# Reshaping a minibinder against a Streptomyces polyketide cyclase

Our starting design is an 82-residue minibinder that rests two helices and a C-terminal tail against a polyketide cyclase from Streptomyces.

Here is the target: MRLADGPHVECEIEISAEPKRVWELVSDISTSVRHSPELQEVEWLDGADGPAVGARFSGRNRNDVLGEWRTVSRIVEMVEQCSFRWEVVYGDRTSGEALAIWTYLLEPVAEGSGTRLRHGMRIGPARGPLHDFVEKYPEKEEQIIDGRLALLRTGIEATLAGVKAEAEA

And here is the starting binder: MLTEEEKERIGRRVLERVMREIKKRGIDPTSADAVYDLHKEVAEQVKEEFERESGKEVTVEQVMSAGMDSIIERYAEIFSPF

Every structure and binding effect you'll meet here comes from computation, with nothing measured at the bench.

On the binder's second helix, A32, D33, Y36 and H39 face the target's D132, F133, K136 and Y137. On its third helix, M68, D69 and I72 gather around the target's K140. The tail then runs past the target's V65, L66 and R148, and ends with P81 and F82 against strand residues, including W102 and W86.

Each mutant is made from the best design so far, which I'll call the reference, and is judged against it.

## 1. M68→Y and P81→A

If I had to sum up the prediction for M68→Y with P81→A in a word, it'd be worse. On the third helix, tyrosine touches the same target residues as methionine, Y137 and K140. The tail changes more. Proline sits against the target's W102, M121 and L152, whereas alanine rests on W69 instead. Losing that ring's nonpolar surface and stiffness is a plausible cost, but the bulkier tyrosine could share the blame. We keep neither swap.

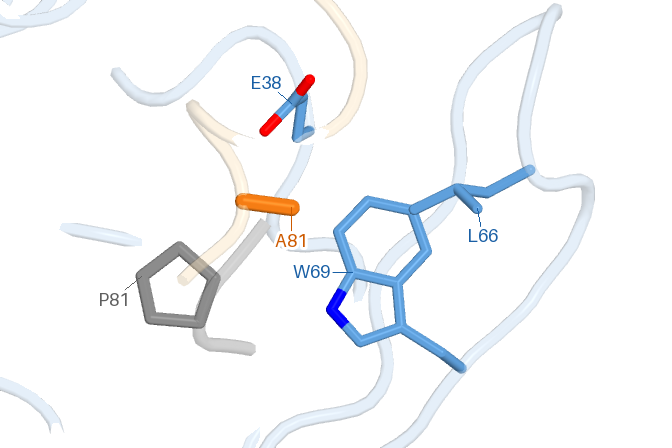
P81→A with the old binder laid onto the new pose, showing the old side chain in gray, the new one in orange and target residues E38, L66 and W69 in blue. Throughout, dashed lines are the polar contacts of just the one model drawn; only those that persist from model to model count as bonds in the text.

## 2. Y36→L and R74→L

With Y36→L and R74→L, the binder is predicted to bind the target far less avidly. In the reference, Y36 lies against the target's K136 and Y137, and R74, on the third helix, touches its V65. The mutant has no reliable placement, so I can't describe new contacts. Leucine lacks both tyrosine's flat ring and arginine's charge, and either loss might matter. The starting design remains our reference.

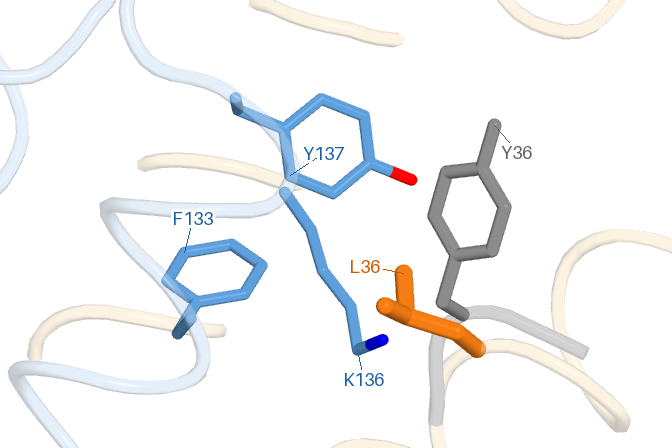
Y36→L, with target residues F133, K136 and Y137.

## 3. Y75→F

Y75→F is expected to leave binding about as it is. Either ring at this tail position sits against the target's F133, which suggests that the hydroxyl adds little. Farther along, the binder's P81 loses touch with the target's W102, at no evident cost. With nothing gained, tyrosine stays.

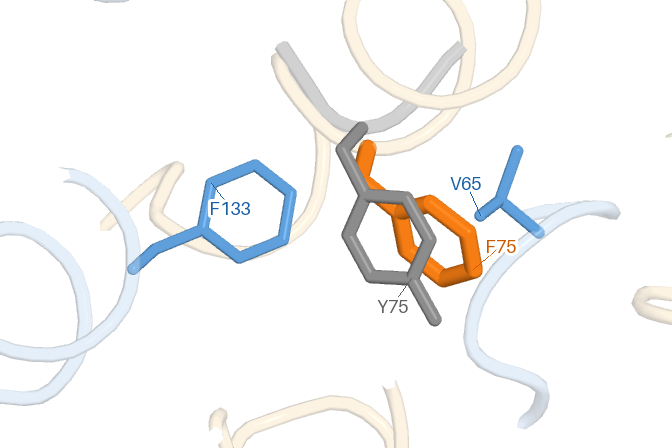
Y75→F, with target residues V65 and F133.

## 4. Y36→E

Y36→E leaves the binder's modelled hold on the target far looser than the reference's. Again the binder finds no dependable pose, and this time a single swap is responsible. You might think glutamate would suit the target's positively charged K136. But tyrosine offers a broad surface to both that lysine's hydrocarbon stem and the ring of Y137, and I infer that charge can't replace it. We keep Y36.

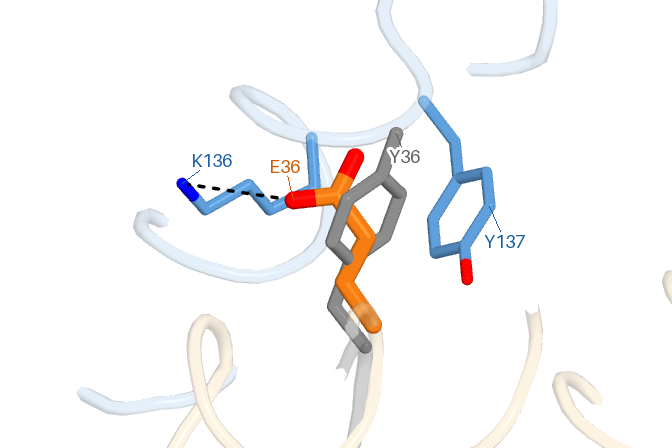
Y36→E, with target residues K136 and Y137.

## 5. D33→E and F82→T

D33→E with F82→T, compared with the reference, is predicted to roughly preserve affinity. The longer glutamate still touches the target's K136 but loses the salt bridge. At the tail's tip, threonine gives up phenylalanine's contacts with the target's L39 and W86 and leans on E38, while still hydrogen bonding to N61 and T71. The binder's E77 also picks up the target's V65, and P81 leaves W102. Either these positions are forgiving or the changes offset each other. Neither swap goes forward.

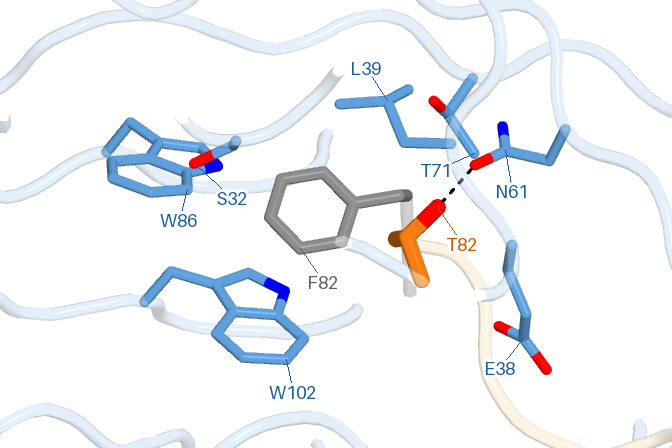
F82→T, with target residues including E38, L39, N61, T71 and W86.

## 6. E77→P

The E77→P mutant is computed to bind the target more tightly than the reference does. Proline keeps glutamate's contact with the target's L151 but drops a backbone hydrogen bond to N63, and the surrounding tail resettles. The binder's Y75 moves from the target's F133 to V65, F79 trades P129 for I144, and the backbone hydrogen bond that A76 makes to R148 gives way to one from S80.

Proline restricts the backbone, so my reading is that it steadies a useful tail shape while removing a charge beside a leucine. This mutant becomes the reference.

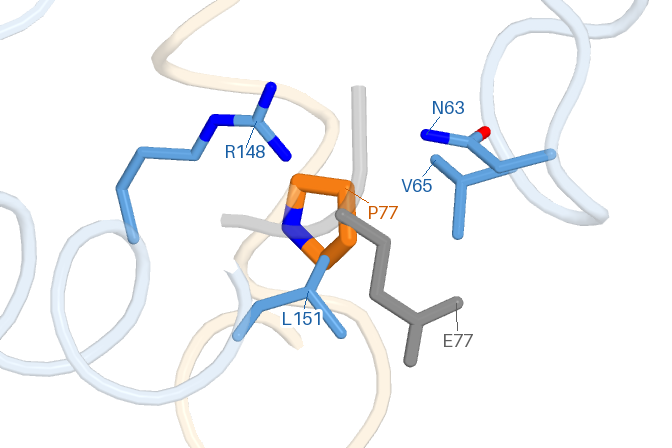
E77→P, with target residues N63, V65, R148 and L151.

## 7. H39→L and P77→L

Put H39→L together with P77→L, and my one-word forecast is worse. Leucine at binder position 39 still touches the target's Y137 but can't make histidine's hydrogen bond to it. Leucine at 77 leaves the target's L151 and only grazes L66 and R148, and the whole pose shifts. That fits the idea that proline's shape matters more than simply being nonpolar, although the lost hydrogen bond could also explain the result. H39 and P77 stay.

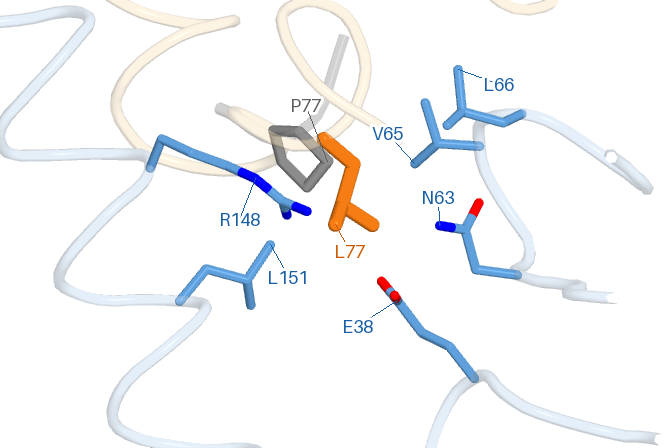
P77→L, with target residues including L66, R148 and L151.

## 8. Q62→E

With Q62→E, the modelled binder may well bind just as before. Neither side chain at this third-helix position makes lasting contact with the target. The pose does shift, with the binder's M68 and I72 leaving the target's K140, and I78 leaving V65. The contacts don't tell us why that costs so little. The reference is unchanged.

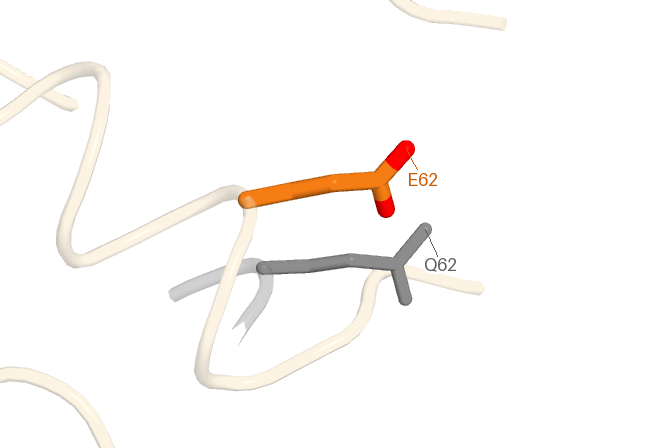
Q62→E, with no target residue near enough to draw.

## 9. S31→T and I78→Q

S31→T with I78→Q is expected to make little difference to binding. Serine, just before the second helix, only brushes the target's F133, and threonine has no consistent partner. In the tail, polar glutamine gives up isoleucine's contact with the target's V65 and merely skims L66.

Elsewhere, the binder's M68 gains the target's E139, and I72 gains F133 and Y137. Meanwhile the binder's P29, V35 and S65 lose their hold on L66, F133 and K140, respectively. It looks like an even trade, and we take neither swap.

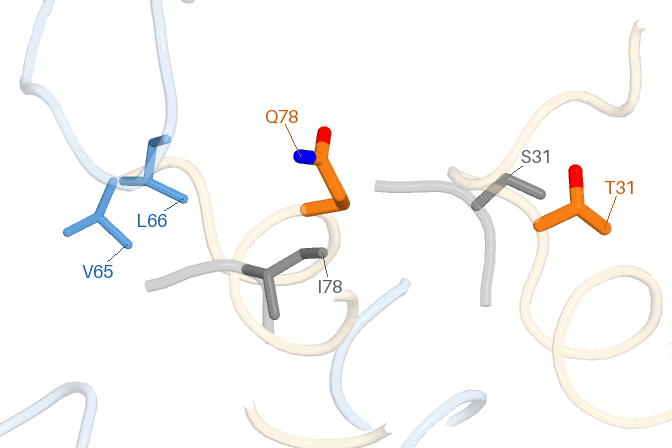
I78→Q and S31→T, with target residues V65 and L66.

## 10. I72→L

I72→L leaves the predicted grip on the target much as it was. Both isomers sit against the target's K140, Q143 and I144, so this spot seems to accept a medium-sized nonpolar side chain with either branching. In the tail, P77 gains the target's R148 and F82 gains V88, while F79 loses I144. Isoleucine stays.

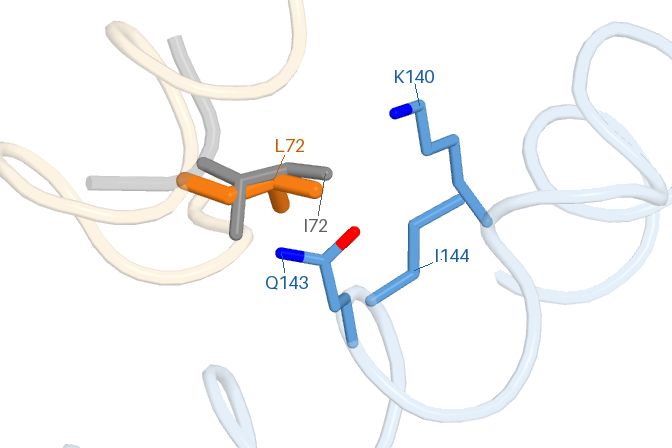
I72→L, with target residues K140, Q143 and I144.

## 11. S31→D and A76→P

S31→D with A76→P, set against the reference, is predicted to enhance affinity. Aspartate, like serine, hardly reaches the target's F133. Proline keeps alanine's contact with the target's G147 and extends to L151. The binder's D33 also gains contact with the target's K136, while S80 loses a hydrogen bond to R148.

Glycine leaves room on a helix surface, and a proline ring could fill it while further stiffening the tail. But aspartate might help too, perhaps by stabilizing the start of the second helix, so I can't divide the credit. Both swaps enter the reference.

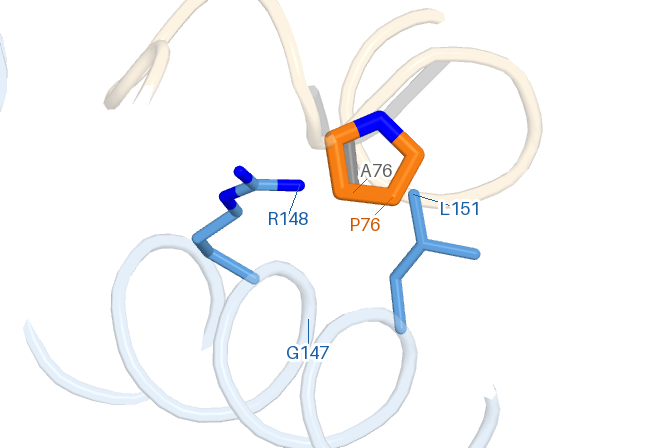
A76→P, with target residues G147, R148 and L151.

## 12. Y36→D and I78→F

The mutant carrying Y36→D and I78→F binds less tightly than the reference in the prediction. Aspartate touches the target's K136 and hydrogen bonds to Y137, but no longer lies against that ring. Phenylalanine keeps the target's V65 and adds F133. Elsewhere, the binder's D33 loses contact with K136, P76 leaves G147, and F79 loses its backbone hydrogen bond with the target's L130.

The drop is milder than in the other mutants lacking Y36, perhaps thanks to the new contacts. The missing ring is my main suspect, though the larger residue at 78 could also disturb the tail. We drop both swaps.

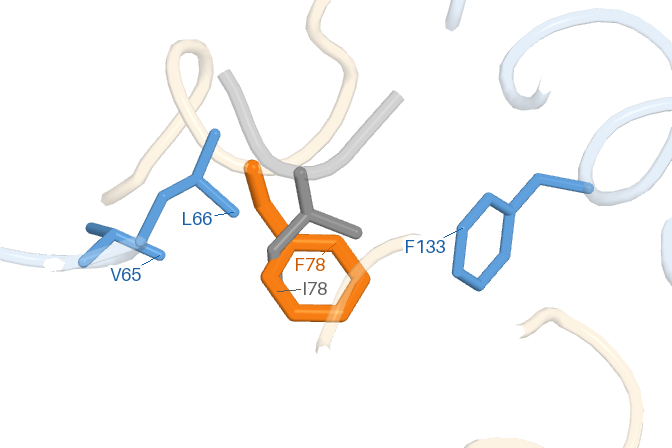
I78→F, with target residues V65, L66 and F133.

## 13. T30→S and Y75→G

For T30→S with Y75→G, the predicted verdict in a word is worse. Serine keeps threonine's contact with the target's P129. Glycine, though, gives up tyrosine's contact with the target's V65 and only just reaches L151. The tail rearranges, with P76 moving from the target's G147 to V65, P77 gaining R148, and P81 losing P129.

Since phenylalanine was tolerated at 75, I suspect the cost lies in removing the ring and freeing the backbone, though no mutant isolates that. The reference stands.

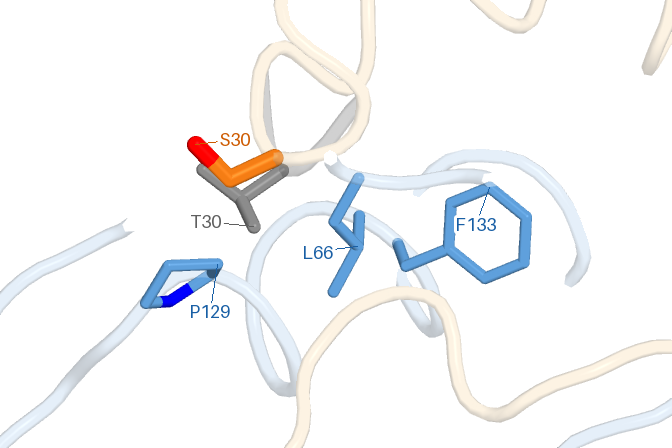
T30→S, with target residues L66, P129 and F133.

## 14. V35→P

With V35→P, we expect the binder to engage the target far less avidly. Valine sits against the target's F133, and proline makes no stable contact. The binder's T30, A32 and D33 also lose contacts with P129, F133 and K136, respectively, although M68 picks up F133. Proline lacks the amide hydrogen that a helix uses for backbone bonding, so it probably distorts the second helix and displaces its neighbors. Valine stays.

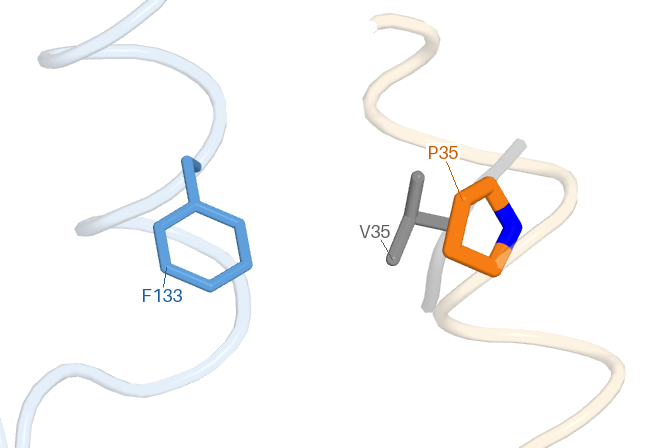
V35→P, with target residue F133.

## 15. A66→P and S70→A

A66→P with S70→A is expected to improve binding. Both positions are on the binder's third helix, and neither holds a contact with the target before or after. The differences appear in the tail, where P77 gains the target's R148, F82 gains a backbone hydrogen bond to W102, and P81 loses P129.

Alanine generally suits a helix better than serine, and proline might bend this one so as to aim the tail differently. That is conjecture, since the contacts don't explain the gain or assign it to either swap. We keep both.

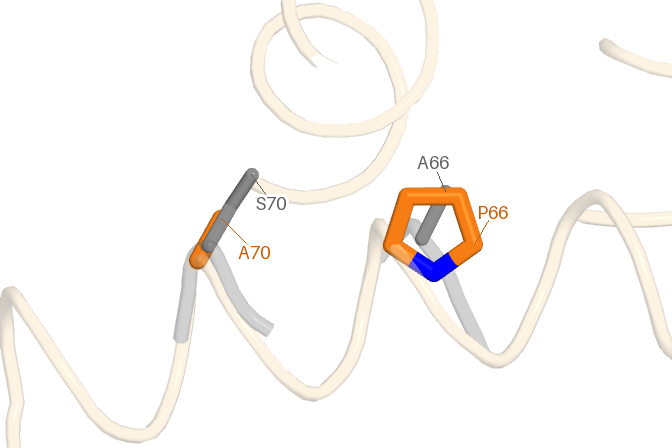
A66→P and S70→A, with no target residue near enough to draw.

## The resulting design

That mutant is our best overall. It carries S31→D, A66→P, S70→A, A76→P and E77→P, and it is predicted to bind far better than the starting design, with a confidently modelled interface.

Here is its sequence: MLTEEEKERIGRRVLERVMREIKKRGIDPTDADAVYDLHKEVAEQVKEEFERESGKEVTVEQVMSPGMDAIIERYPPIFSPF

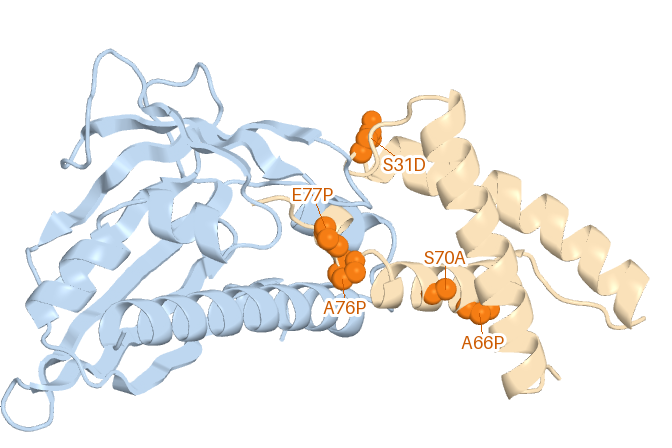
The whole final complex, with the target in pale blue, the binder in pale orange and the side chains that differ from the start as orange spheres.

## What this target wants

The predictions favor keeping the second helix intact, with an aromatic Y36 against the target's K136 and Y137. Beside it, nonpolar V35 covers F133, and H39 hydrogen bonds to Y137. The third helix meets the target's K140 with acidic D69 and polar S65, while nonpolar M68 and I72 cover I144. Leucine also serves at 72.

In the tail, they favor a ring at 75, near the target's V65, and prolines at 76 and 77, against L151 and its neighbors. The binder's F79 lies on F133 and I144, and the backbone from 79 to 82 hydrogen bonds to the target's L130, R148, W69 and W102. Binder positions 31, 33, 62, 78 and 82 appear to allow some variation.

Above all, the predictions argue against an acid or leucine in place of Y36, and against proline at 35. With less certainty, because these swaps came in pairs, they also discourage glycine at 75, losing H39, and removing the prolines at 77 or 81.